Reading a small protein binder against a sulfur relay protein, one mutant at a time

The target is a sulfur relay protein of the TusE/DsrC/DsvC family from Pseudomonadota, a family whose members pass sulfur between protein partners. The sequence used here may be one domain of it.

Target sequence: MARRDRIPPDSGGARTMRQDDIREVLHEAEDPEDRGLLARLNEVEECDSDEMCRRAAEDGLELTDEHLEVLCFLRKHYVRHGPARSATELTRLLSRQFAERGGRRYLYNLFPRGPILQASWIAGVPLPEGTVDLSFGSVH

The site is mostly helical, and its character changes from place to place. M17, I22 and V25 offer a greasy patch, and L37, L38, L41 and V44 offer another. Around them lie many acids, among them E24, E28, E33, D34, E45 and E46. K76 and R80 supply positive charge.

The binder is a minibinder of three helices. Helices 2 and 3 make nearly all the contacts, with greasy side chains such as W26, F32 and I56 among many arginines.

Starting binder: SEARREETRRLVRAFFERYPDLDRRWRRRVAFLAEIVAEGEDFERDMRRLRRLLRILRRAVERARRRQ

In silico complex, binder last:
Amino acid sequence: MARRDRIPPDSGGARTMRQDDIREVLHEAEDPEDRGLLARLNEVEECDSDEMCRRAAEDGLELTDEHLEVLCFLRKHYVRHGPARSATELTRLLSRQFAERGGRRYLYNLFPRGPILQASWIAGVPLPEGTVDLSFGSVH
Amino acid sequence: SEARREETRRLVRAFFERYPDLDRRWRRRVAFLAEIVAEGEDFERDMRRLRRLLRILRRAVERARRRQ
């Protein structure tokens, strides 16, 4: 989904950190793992809750608390660990995390177009490599 | 755990109190990071990381203030 022209961010006045200060923060993080985590945090936060709602609405979804629980889990996992190595790995992760709610069946009820493809897009998390070919098969 | 959430909440509150004019986007980033730490499986390691990252953010905020 292409982003629409945004209203200028409320920077809070002259004393606040601006968005381009992220380069300075990343430069201060000498540890590659810290730098990666901060970069992924910034990436995820660019897709805020309003943007997630807009993305869901394009698919005809209204986000409930149950949807948000899954989306927030994906966002936190991505920030903490980086992108999943495969769609299979991410599917297993989600199914295990939400096993008590019904696992894969629960996830497909929430995200009918596929819990990996649809939920990752709405959450602003990059898809694992290799997921693109599954979308050619057309899913509901 | 509740004790872990309270410790991370205290650290974040102290950070926001020191920088009350911190940009809204950066406040959300700090809060999100604290949630990750509070929910992680290795709390001691994650708390050390949180403190380290907050020091990095503090230095960046102080540098930005001097430019103004």
């Amino acid at each position: 989904m292409a982003r629409r022209d945004r209203i200028p961010p409320d920077s809070g006045g002259a004393r606040t950190m601006r968005q381009d200060d992220i380069r300075e923060v990343l430069h201060e993080a000498e540890d590659p793992e810290d730098r990666g985590l901060l970069a992924r945090l910034n990436e995820v936060e660019e897709c805020d809750s309003d943007e997630m709602c807009r993305r869901a609405a394009e698919d005809g979804l209204e986000l409930t608390d149950e949807h948000l629980e899954v989306l927030c889990f994906l966002r936190k996992h991505y920030v903490r660990h980086g992108p999943a190595r495969s769609a299979t790995e991410l599917t297993r992760l989600l199914s295990r995390q939400f096993a008590e709610r019904g696992g894969r069946r629960y996830l497909y009820n929430l995200f009918p177009r596929g819990p990996i493809l649809q939920a990752s897009w709405i959450a602003g998390v990059p898809l694992p490599e290799g997921t693109v070919d599954l979308s050619f098969g057309s899913v509901h | 755990s509740e004790a872990r959430r309270e410790e991370t909440r205290r650290l974040v509150r102290a950070f926001f109190e020191r920088y009350p004019d911190l940009d809204r986007r950066w406040r959300r980033r700090v809060a999100f990071l604290a949630e990750i730490v509070a929910e992680g499986e290795d709390f001691e390691r994650d708390m050390r990381r949180l403190r380290r990252l907050l020091r990095i953010l503090r230095r960046a905020v102080e540098r930005a203030r001097r430019r103004q």

Every structure and every outcome below is computed, by comparing predicted interfaces, and none is measured. Each mutant is built on the incumbent, the best design so far, and judged against it.

Problem: W26 sits on the binder's helix 2, and R45, R49 and R67 sit on helix 3. Is the W26→T/R45→A/R49→Y/R67→H mutant a stronger binder?

Solution: No, it is predicted to be a far weaker one, and the incumbent stays. In the incumbent, the binder's W26 packs against the target's M17, I22 and V25, R49 pairs with the acids E33 and D34, and R67 pairs with D21 and E24. R45 has no steady contact. The mutant gives no complex that can be trusted, so there are no new contacts to read. Threonine is much smaller than tryptophan and probably fills the greasy patch poorly, but four mutations arrive together and the blame can't be divided.

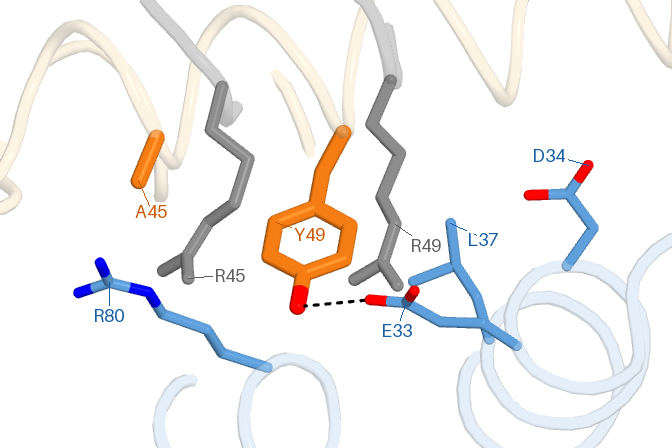
Close-up of R49→Y and R45→A near the target's E33, D34, L37 and R80, with the old side chains gray, the new ones orange and the target's residues blue. Here and below, any dashes link polar atoms that lie close in one sampled model; only those that persist from model to model count as bonds in the text.

Problem: I56 lies on the binder's helix 3. Hypothetically, would I56→Q make this binder worse at binding the target, or better?

Solution: Worse, by prediction, so the incumbent is kept. The binder's I56 packs against the target's V25, E28 and A29, while Q56 keeps only A29. This is a single mutation, so the loss belongs to it. Glutamine is polar, and it is likely a poorer match than isoleucine for a contact that includes greasy V25.

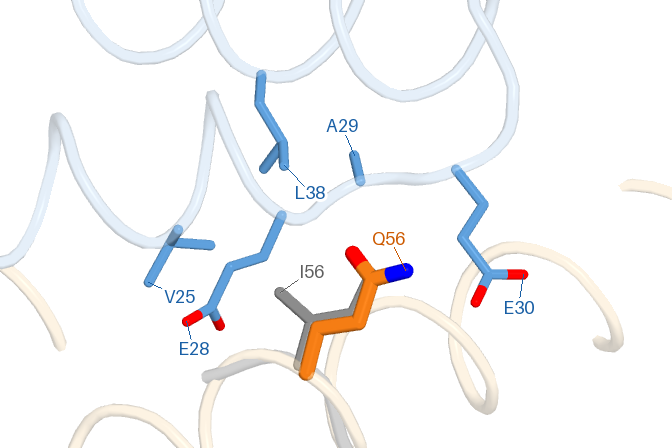
Close-up of I56→Q near the target's V25, E28, A29, E30 and L38.

Problem: D46 is an acid on the binder's helix 3. Does D46→L weaken binding?

Solution: No, it is predicted to strengthen it, and L46 is carried forward. That is surprising on paper: the binder's D46 forms a salt bridge with the target's R80, and L46 only grazes that residue. Elsewhere, the binder's R49 gains packing on the target's E33, while L53 loses its packing on D34. These contacts don't explain the gain. They do show that losing a salt bridge need not cost predicted affinity.

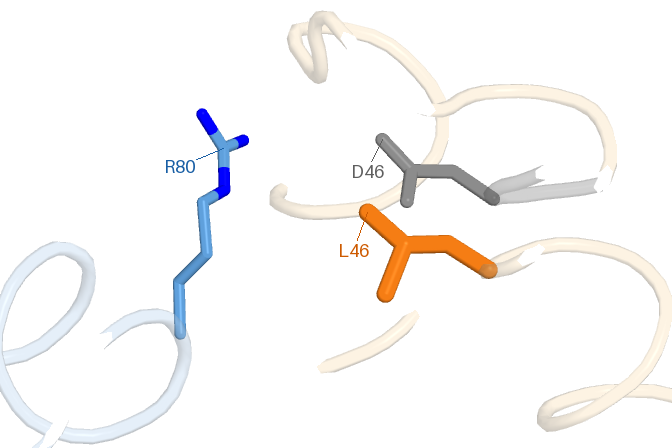
Close-up of D46→L near the target's R80.

Problem: R63 is on the binder's helix 3. Is the R63→M mutant worse at binding than the incumbent?

Solution: Yes, it is predicted to be worse, and the incumbent stays. The binder's R63 makes salt bridges with two target acids, E24 and E28. M63 has no charge and comes only marginally near the target's D21. Other contacts go too: R25 loses its hydrogen bond to the target's Q19, W26 its packing on V25, and I56 its packing on E28. The likely reason is that a neutral side chain can't answer the acids here.

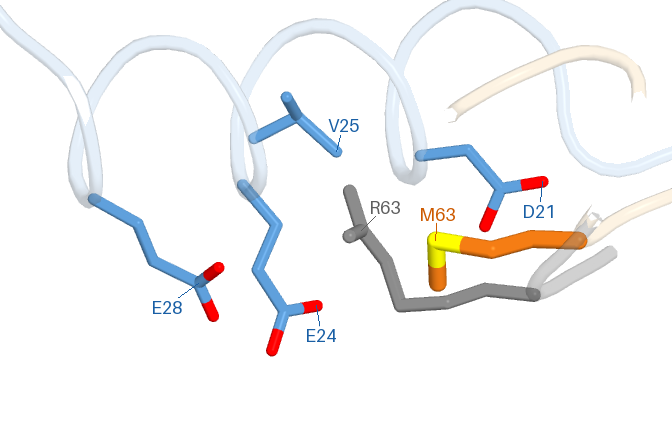
Close-up of R63→M near the target's D21, E24, V25 and E28.

Problem: R25 and E35 are on the binder's helix 2, L53 and A60 on helix 3. Would swapping the incumbent for the R25→Q/E35→L/L53→V/A60→Y mutant improve our hit against the target?

Solution: No, the prediction is a setback, and the incumbent is kept. Q25 loses the hydrogen bond to the target's Q19. L35 still packs on the target's K76 but gives up the salt bridge. V53 holds the packing on L38. Y60 trades packing on M17 for a hydrogen bond to the target's D21 and packing on D21, E24 and V25. The lost charge pair with K76 may be part of the cost, but the mutations come as a group, and Y60's new contacts don't rescue it.

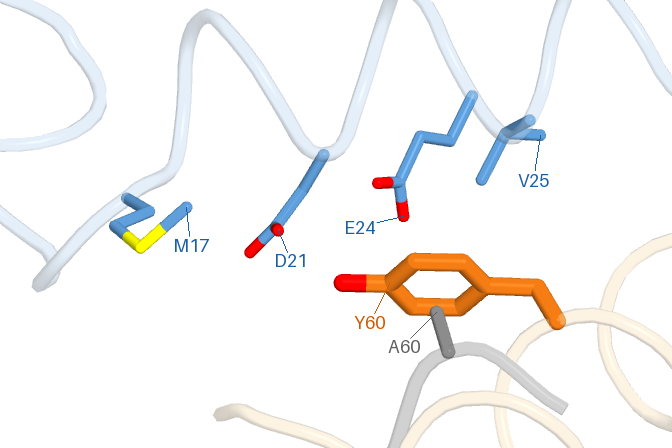
Close-up of A60→Y near the target's M17, D21, E24 and V25.

Problem: R25, E35 and E39 are on the binder's helix 2, and L53 is on helix 3. Does R25→Y/E35→T/E39→D/L53→Y leave the binding affinity of the binder intact?

Solution: No, predicted affinity drops by a large margin, and the incumbent stays. Before the change, the binder's R25 bonds to the target's Q19, E35 and E39 both pair with K76, and L53 packs on L38. Afterwards no reliable complex is predicted, so the fate of each contact is unknown. Threonine has no charge to offer K76, which may matter, but no single mutation can be held responsible.

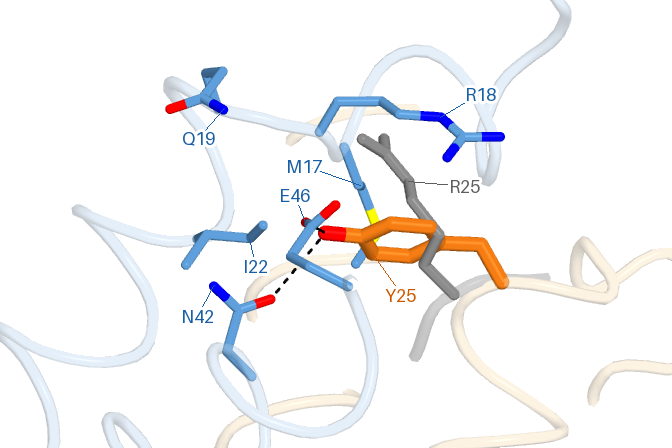
Close-up of R25→Y near the target's M17, R18, Q19, I22, N42 and E46.

Problem: D21 is in the loop before the binder's helix 2, and R28, A31 and L33 are on that helix. Is the D21→E/R28→Q/A31→Q/L33→M mutant a stronger binder?

Solution: No, it is predicted to be much weaker, and the incumbent is kept. The binder's R28 has a salt bridge with the target's E45, and Q28 is left with only a marginal contact there. M33 still packs on the target's L37, E21 stays at the margin near T16 and M17, and position 31 has no steady contact before or after. R25 also loses its hydrogen bond to Q19. Neutral Q28 can't pair with E45 as a charge, a plausible part of the loss, though the group hides each share.

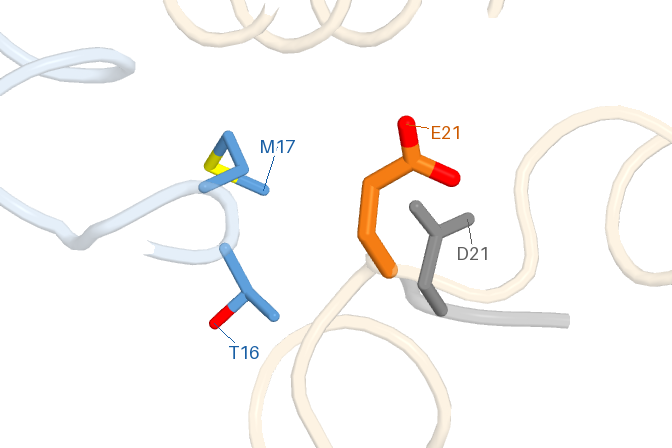
Close-up of D21→E near the target's T16 and M17.

Problem: L22 and D23 are in the binder's loop, R28 on helix 2 and L53 on helix 3. Hypothetically, would L22→K/D23→N/R28→K/L53→M make this binder worse at binding the target, or better?

Solution: Worse, and by a large predicted margin, so the incumbent stays. The whole binder shifts on the target. K28 keeps its positive charge yet loses the salt bridge with the target's E45. N23 gains a hydrogen bond to the backbone of M17, and M53 packs on D34, L37 and L38. Against that, R25 loses its bond to the target's Q19, W26 its packing on V25, and F32 its packing on V44. With the pose moved and four mutations made, the contacts can't single out a cause.

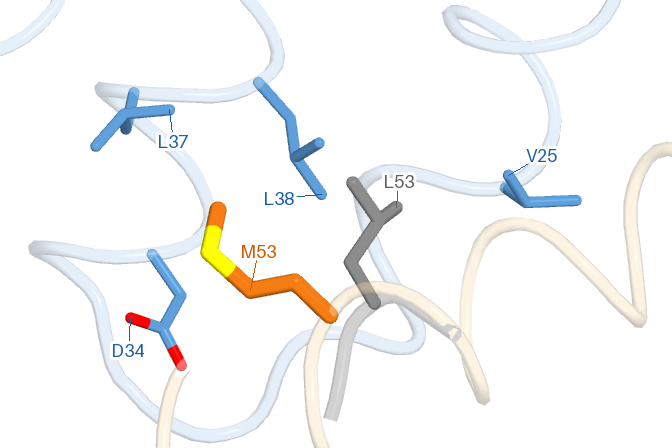
Close-up of L53→M near the target's V25, D34, L37 and L38.

Problem: D23 is in the binder's loop just before helix 2. Does D23→S weaken binding?

Solution: No, predicted binding looks unaffected, and the incumbent is kept. The binder's D23 packs on the target's M17, while the smaller S23 makes only slight contact with M17, R18 and Q19. The binder's L57 also loses its packing on M17, and R45 comes near R80, a like charge. The contact at position 23 was probably too modest to matter much.

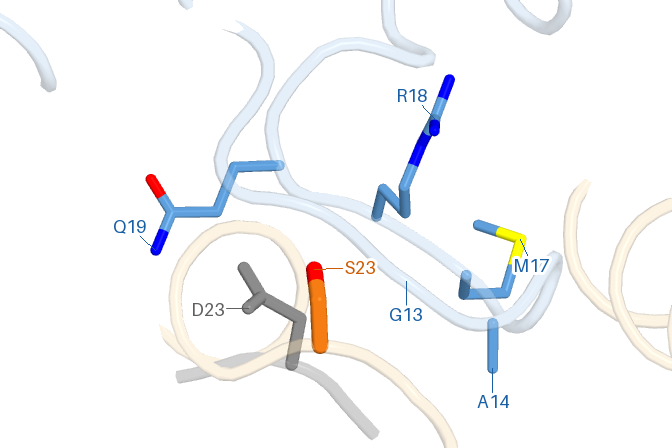
Close-up of D23→S near the target's G13, A14, M17, R18 and Q19.

Problem: A64 is on the binder's helix 3. Is the A64→K mutant worse at binding than the incumbent?

Solution: No, the two are predicted to be comparable, and the incumbent stays. A64 has almost no contact, whereas K64 forms a salt bridge with the target's D21. At the same time, the binder's F32 loses packing on the target's V79, and L57 and A60 lose packing on M17. The new charge pair may simply be offset by the lost greasy contact.

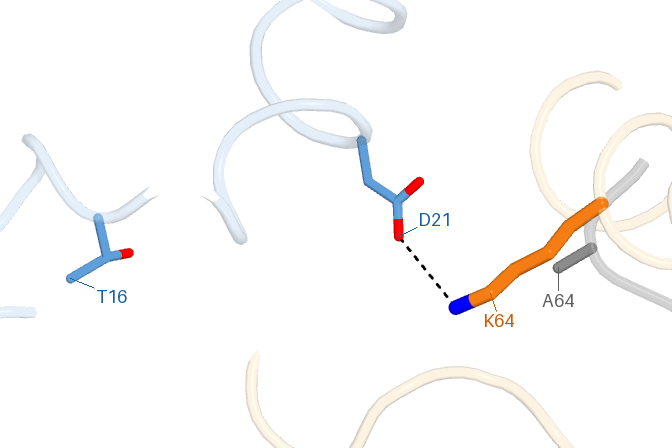
Close-up of A64→K near the target's T16 and D21.

Problem: L33 is on the binder's helix 2. Would swapping the incumbent for the L33→F mutant improve our hit against the target?

Solution: No, it is predicted to be a lateral change, and the incumbent is kept. The binder's L33 packs on the target's L37, and the larger F33 reaches both L37 and L41. L57 loses its packing on M17. Both side chains are greasy, so either probably suits these leucines.

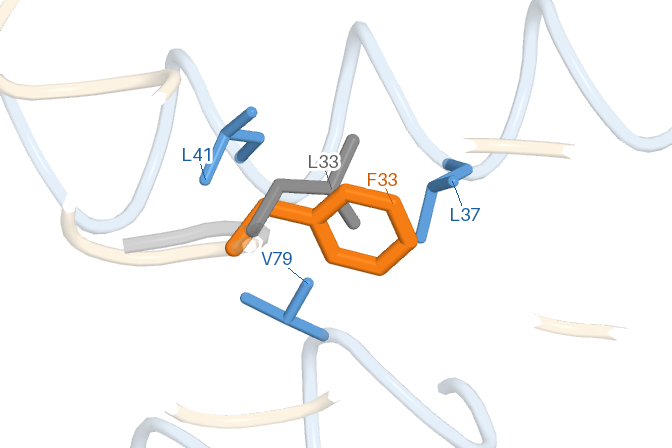
Close-up of L33→F near the target's L37, L41 and V79.

Problem: R49 is on the binder's helix 3. Does R49→Q leave the binding affinity of the binder intact?

Solution: No, predicted affinity actually increases, and Q49 is carried forward with L46. The binder's R49 has salt bridges with the target's E33 and D34. Q49 replaces them with hydrogen bonds to D34 and to the backbone of E33, and keeps the packing on L37. The binder's E39 also gains a salt bridge with R80. Glutamine is neutral but polar, so it can still satisfy this spot, although the contacts don't show why it should do better.

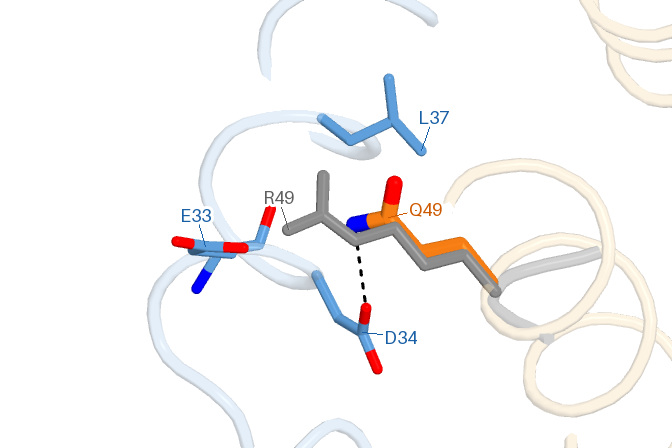
Close-up of R49→Q near the target's E33, D34 and L37.

Problem: E17 is on the binder's helix 1, E39 on helix 2, and L46 and Q49 on helix 3. Is the E17→R/E39→D/L46→D/Q49→R mutant a stronger binder?

Solution: No, it is predicted to be weaker, and the incumbent stays. The mutant restores the original residues at 46 and 49, and their salt bridges return: D46 with the target's R80, R49 with E33 and D34. D39 keeps its pairing with K76 but loses R80, and the binder's E41 loses all its contacts with R80. R17 touches nothing steadily. The result fits the earlier gains at 46 and 49, but the other two mutations keep it from being a clean test.

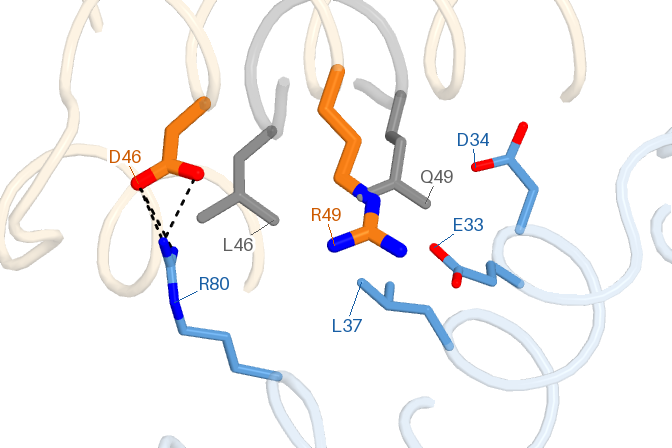
Close-up of Q49→R and L46→D near the target's E33, D34, L37 and R80.

Problem: A64 on helix 3 comes up again, now on the newer incumbent. Hypothetically, would A64→K make this binder worse at binding the target, or better?

Solution: Neither, by prediction, and the incumbent is kept. This time K64 finds no steady partner on the target, and the binder's F32 loses its packing on V79. With or without a salt bridge, lysine here makes no clear predicted difference, so the position probably lies at the edge of what matters.

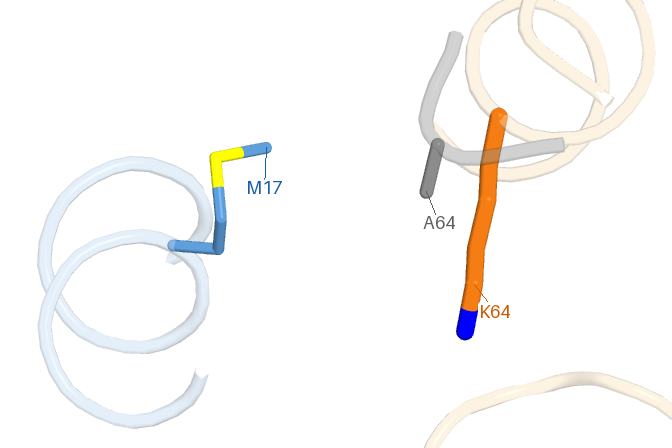
Close-up of A64→K near the target's M17.

Problem: E41 is in the loop after the binder's helix 2, and L53, R63 and R67 are on helix 3. Does E41→R/L53→K/R63→K/R67→H weaken binding?

Solution: Yes, it is predicted to do so severely, and the incumbent stays. In the incumbent, the binder's E41 has a salt bridge, packing and a backbone hydrogen bond with the target's R80. L53 packs on L38, R63 pairs with E28, and R67 has no steady contact. The mutant gives no dependable complex. An arginine at 41 would bring like charge toward R80, a likely problem, but its share can't be separated from the rest.

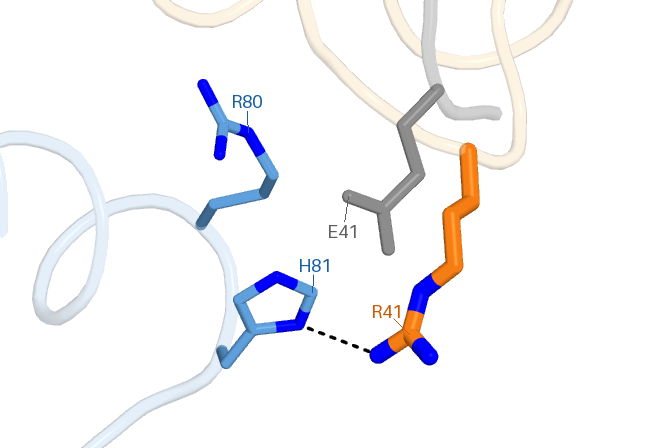
Close-up of E41→R near the target's R80 and H81.

Problem: D21 is in the loop before the binder's helix 2. Is the D21→E mutant worse at binding than the incumbent?

Solution: No, they are predicted to be comparable, and the incumbent is kept. D21 has only marginal contact with the target's M17, while E21 shares a backbone-to-backbone hydrogen bond with it. L22 gains packing on M17, and L33 loses packing on L41. Both residues are acids, so a small effect is unsurprising.

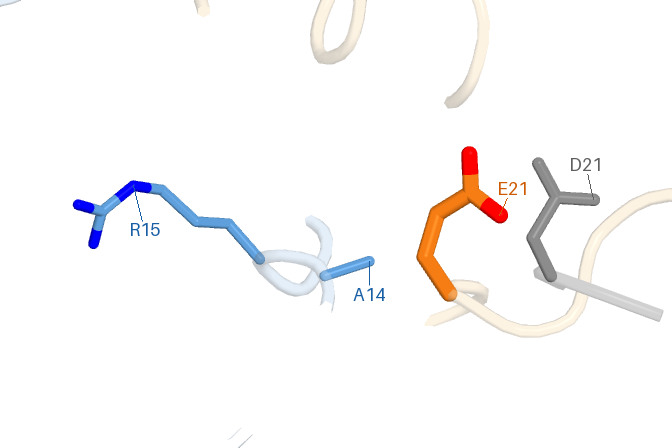
Close-up of D21→E near the target's A14 and R15.

Problem: D21 and D23 are in the binder's loop, R24 at the start of helix 2 and R48 on helix 3. Would swapping the incumbent for the D21→E/D23→S/R24→P/R48→E mutant improve our hit against the target?

Solution: Yes, an improvement is predicted, and all four mutations are carried forward. S23 now hydrogen-bonds to the target's D20, and E21 stays at the margin. Positions 24 and 48 have no steady contact before or after. The binder's I56 gains packing on D34, L57 on V25 and R59 on E28, while I36, E39 and E41 each lose a bond to R80. D21→E and D23→S each made little predicted difference alone on earlier incumbents, so the gain may come from the other two or from the combination. The contacts don't settle it.

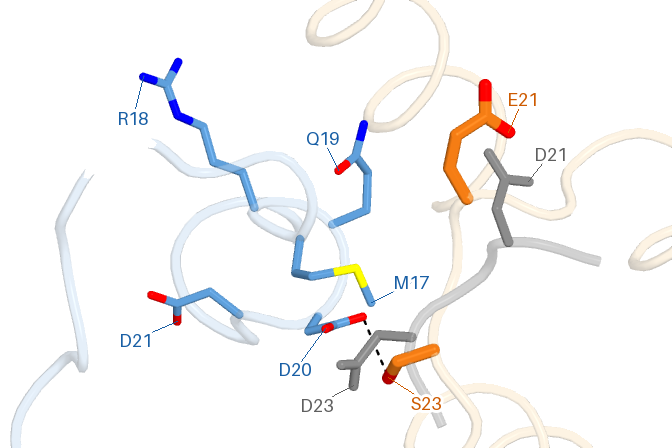
Close-up of D23→S and D21→E near the target's M17, R18, Q19, D20 and D21.

This last mutant is the overall best, and it is predicted to be far better than the starting binder. It carries E21, S23, P24, L46, E48 and Q49.

Final binder: SEARREETRRLVRAFFERYPELSPRWRRRVAFLAEIVAEGEDFERLMEQLRRLLRILRRAVERARRRQ

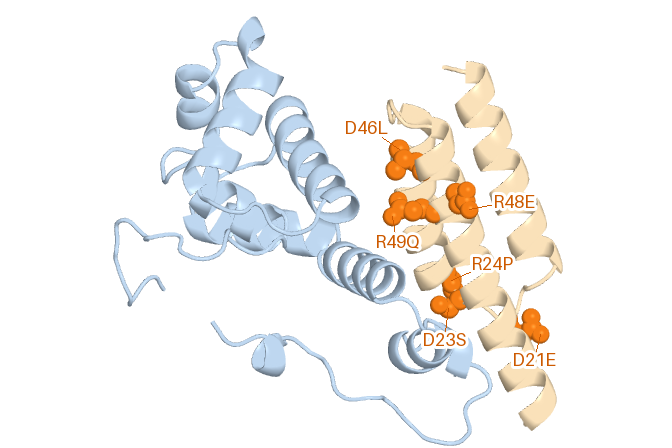
The whole final complex, with the target pale blue, the binder pale orange and the side chains that differ from the start shown as orange spheres.

What does this target want from a binder? The predictions favor greasy side chains facing its greasy patches. In the final model, the binder's W26 covers I22, V25 and L38, F32 and L33 meet L41 and its neighbors, L53 meets L38, and I56 meets V25 and A29. The evidence is clearest at 56, where glutamine alone is predicted to hurt. At 33, leucine and phenylalanine look interchangeable. Every change at 26 or 53 belongs to a losing group, so keeping W26 and L53 is prudent rather than proven.

The predictions also favor charge where it has a partner. Arginine at 63 answers the target's acids, and methionine alone is predicted to be worse there. Arginine at 28 pairs with E45, and glutamate at 35 and 39 pairs with K76. Changes at those three appear only in losing groups, so the case for them is weaker.

More charge is not always better, though. Leucine at 46 and glutamine at 49 are each predicted to improve on a residue that had a salt bridge. Lysine at 64 changes little, even when it finds an acid.

What to avoid, then, is a polar side chain at 56 and a neutral one at 63. It also seems wise not to place positive charge at 41, near R80, though that rests on one grouped mutant. Changes away from the contacts, as at 24 and 48, remain worth trying, since they are part of a predicted gain that the contacts can't explain.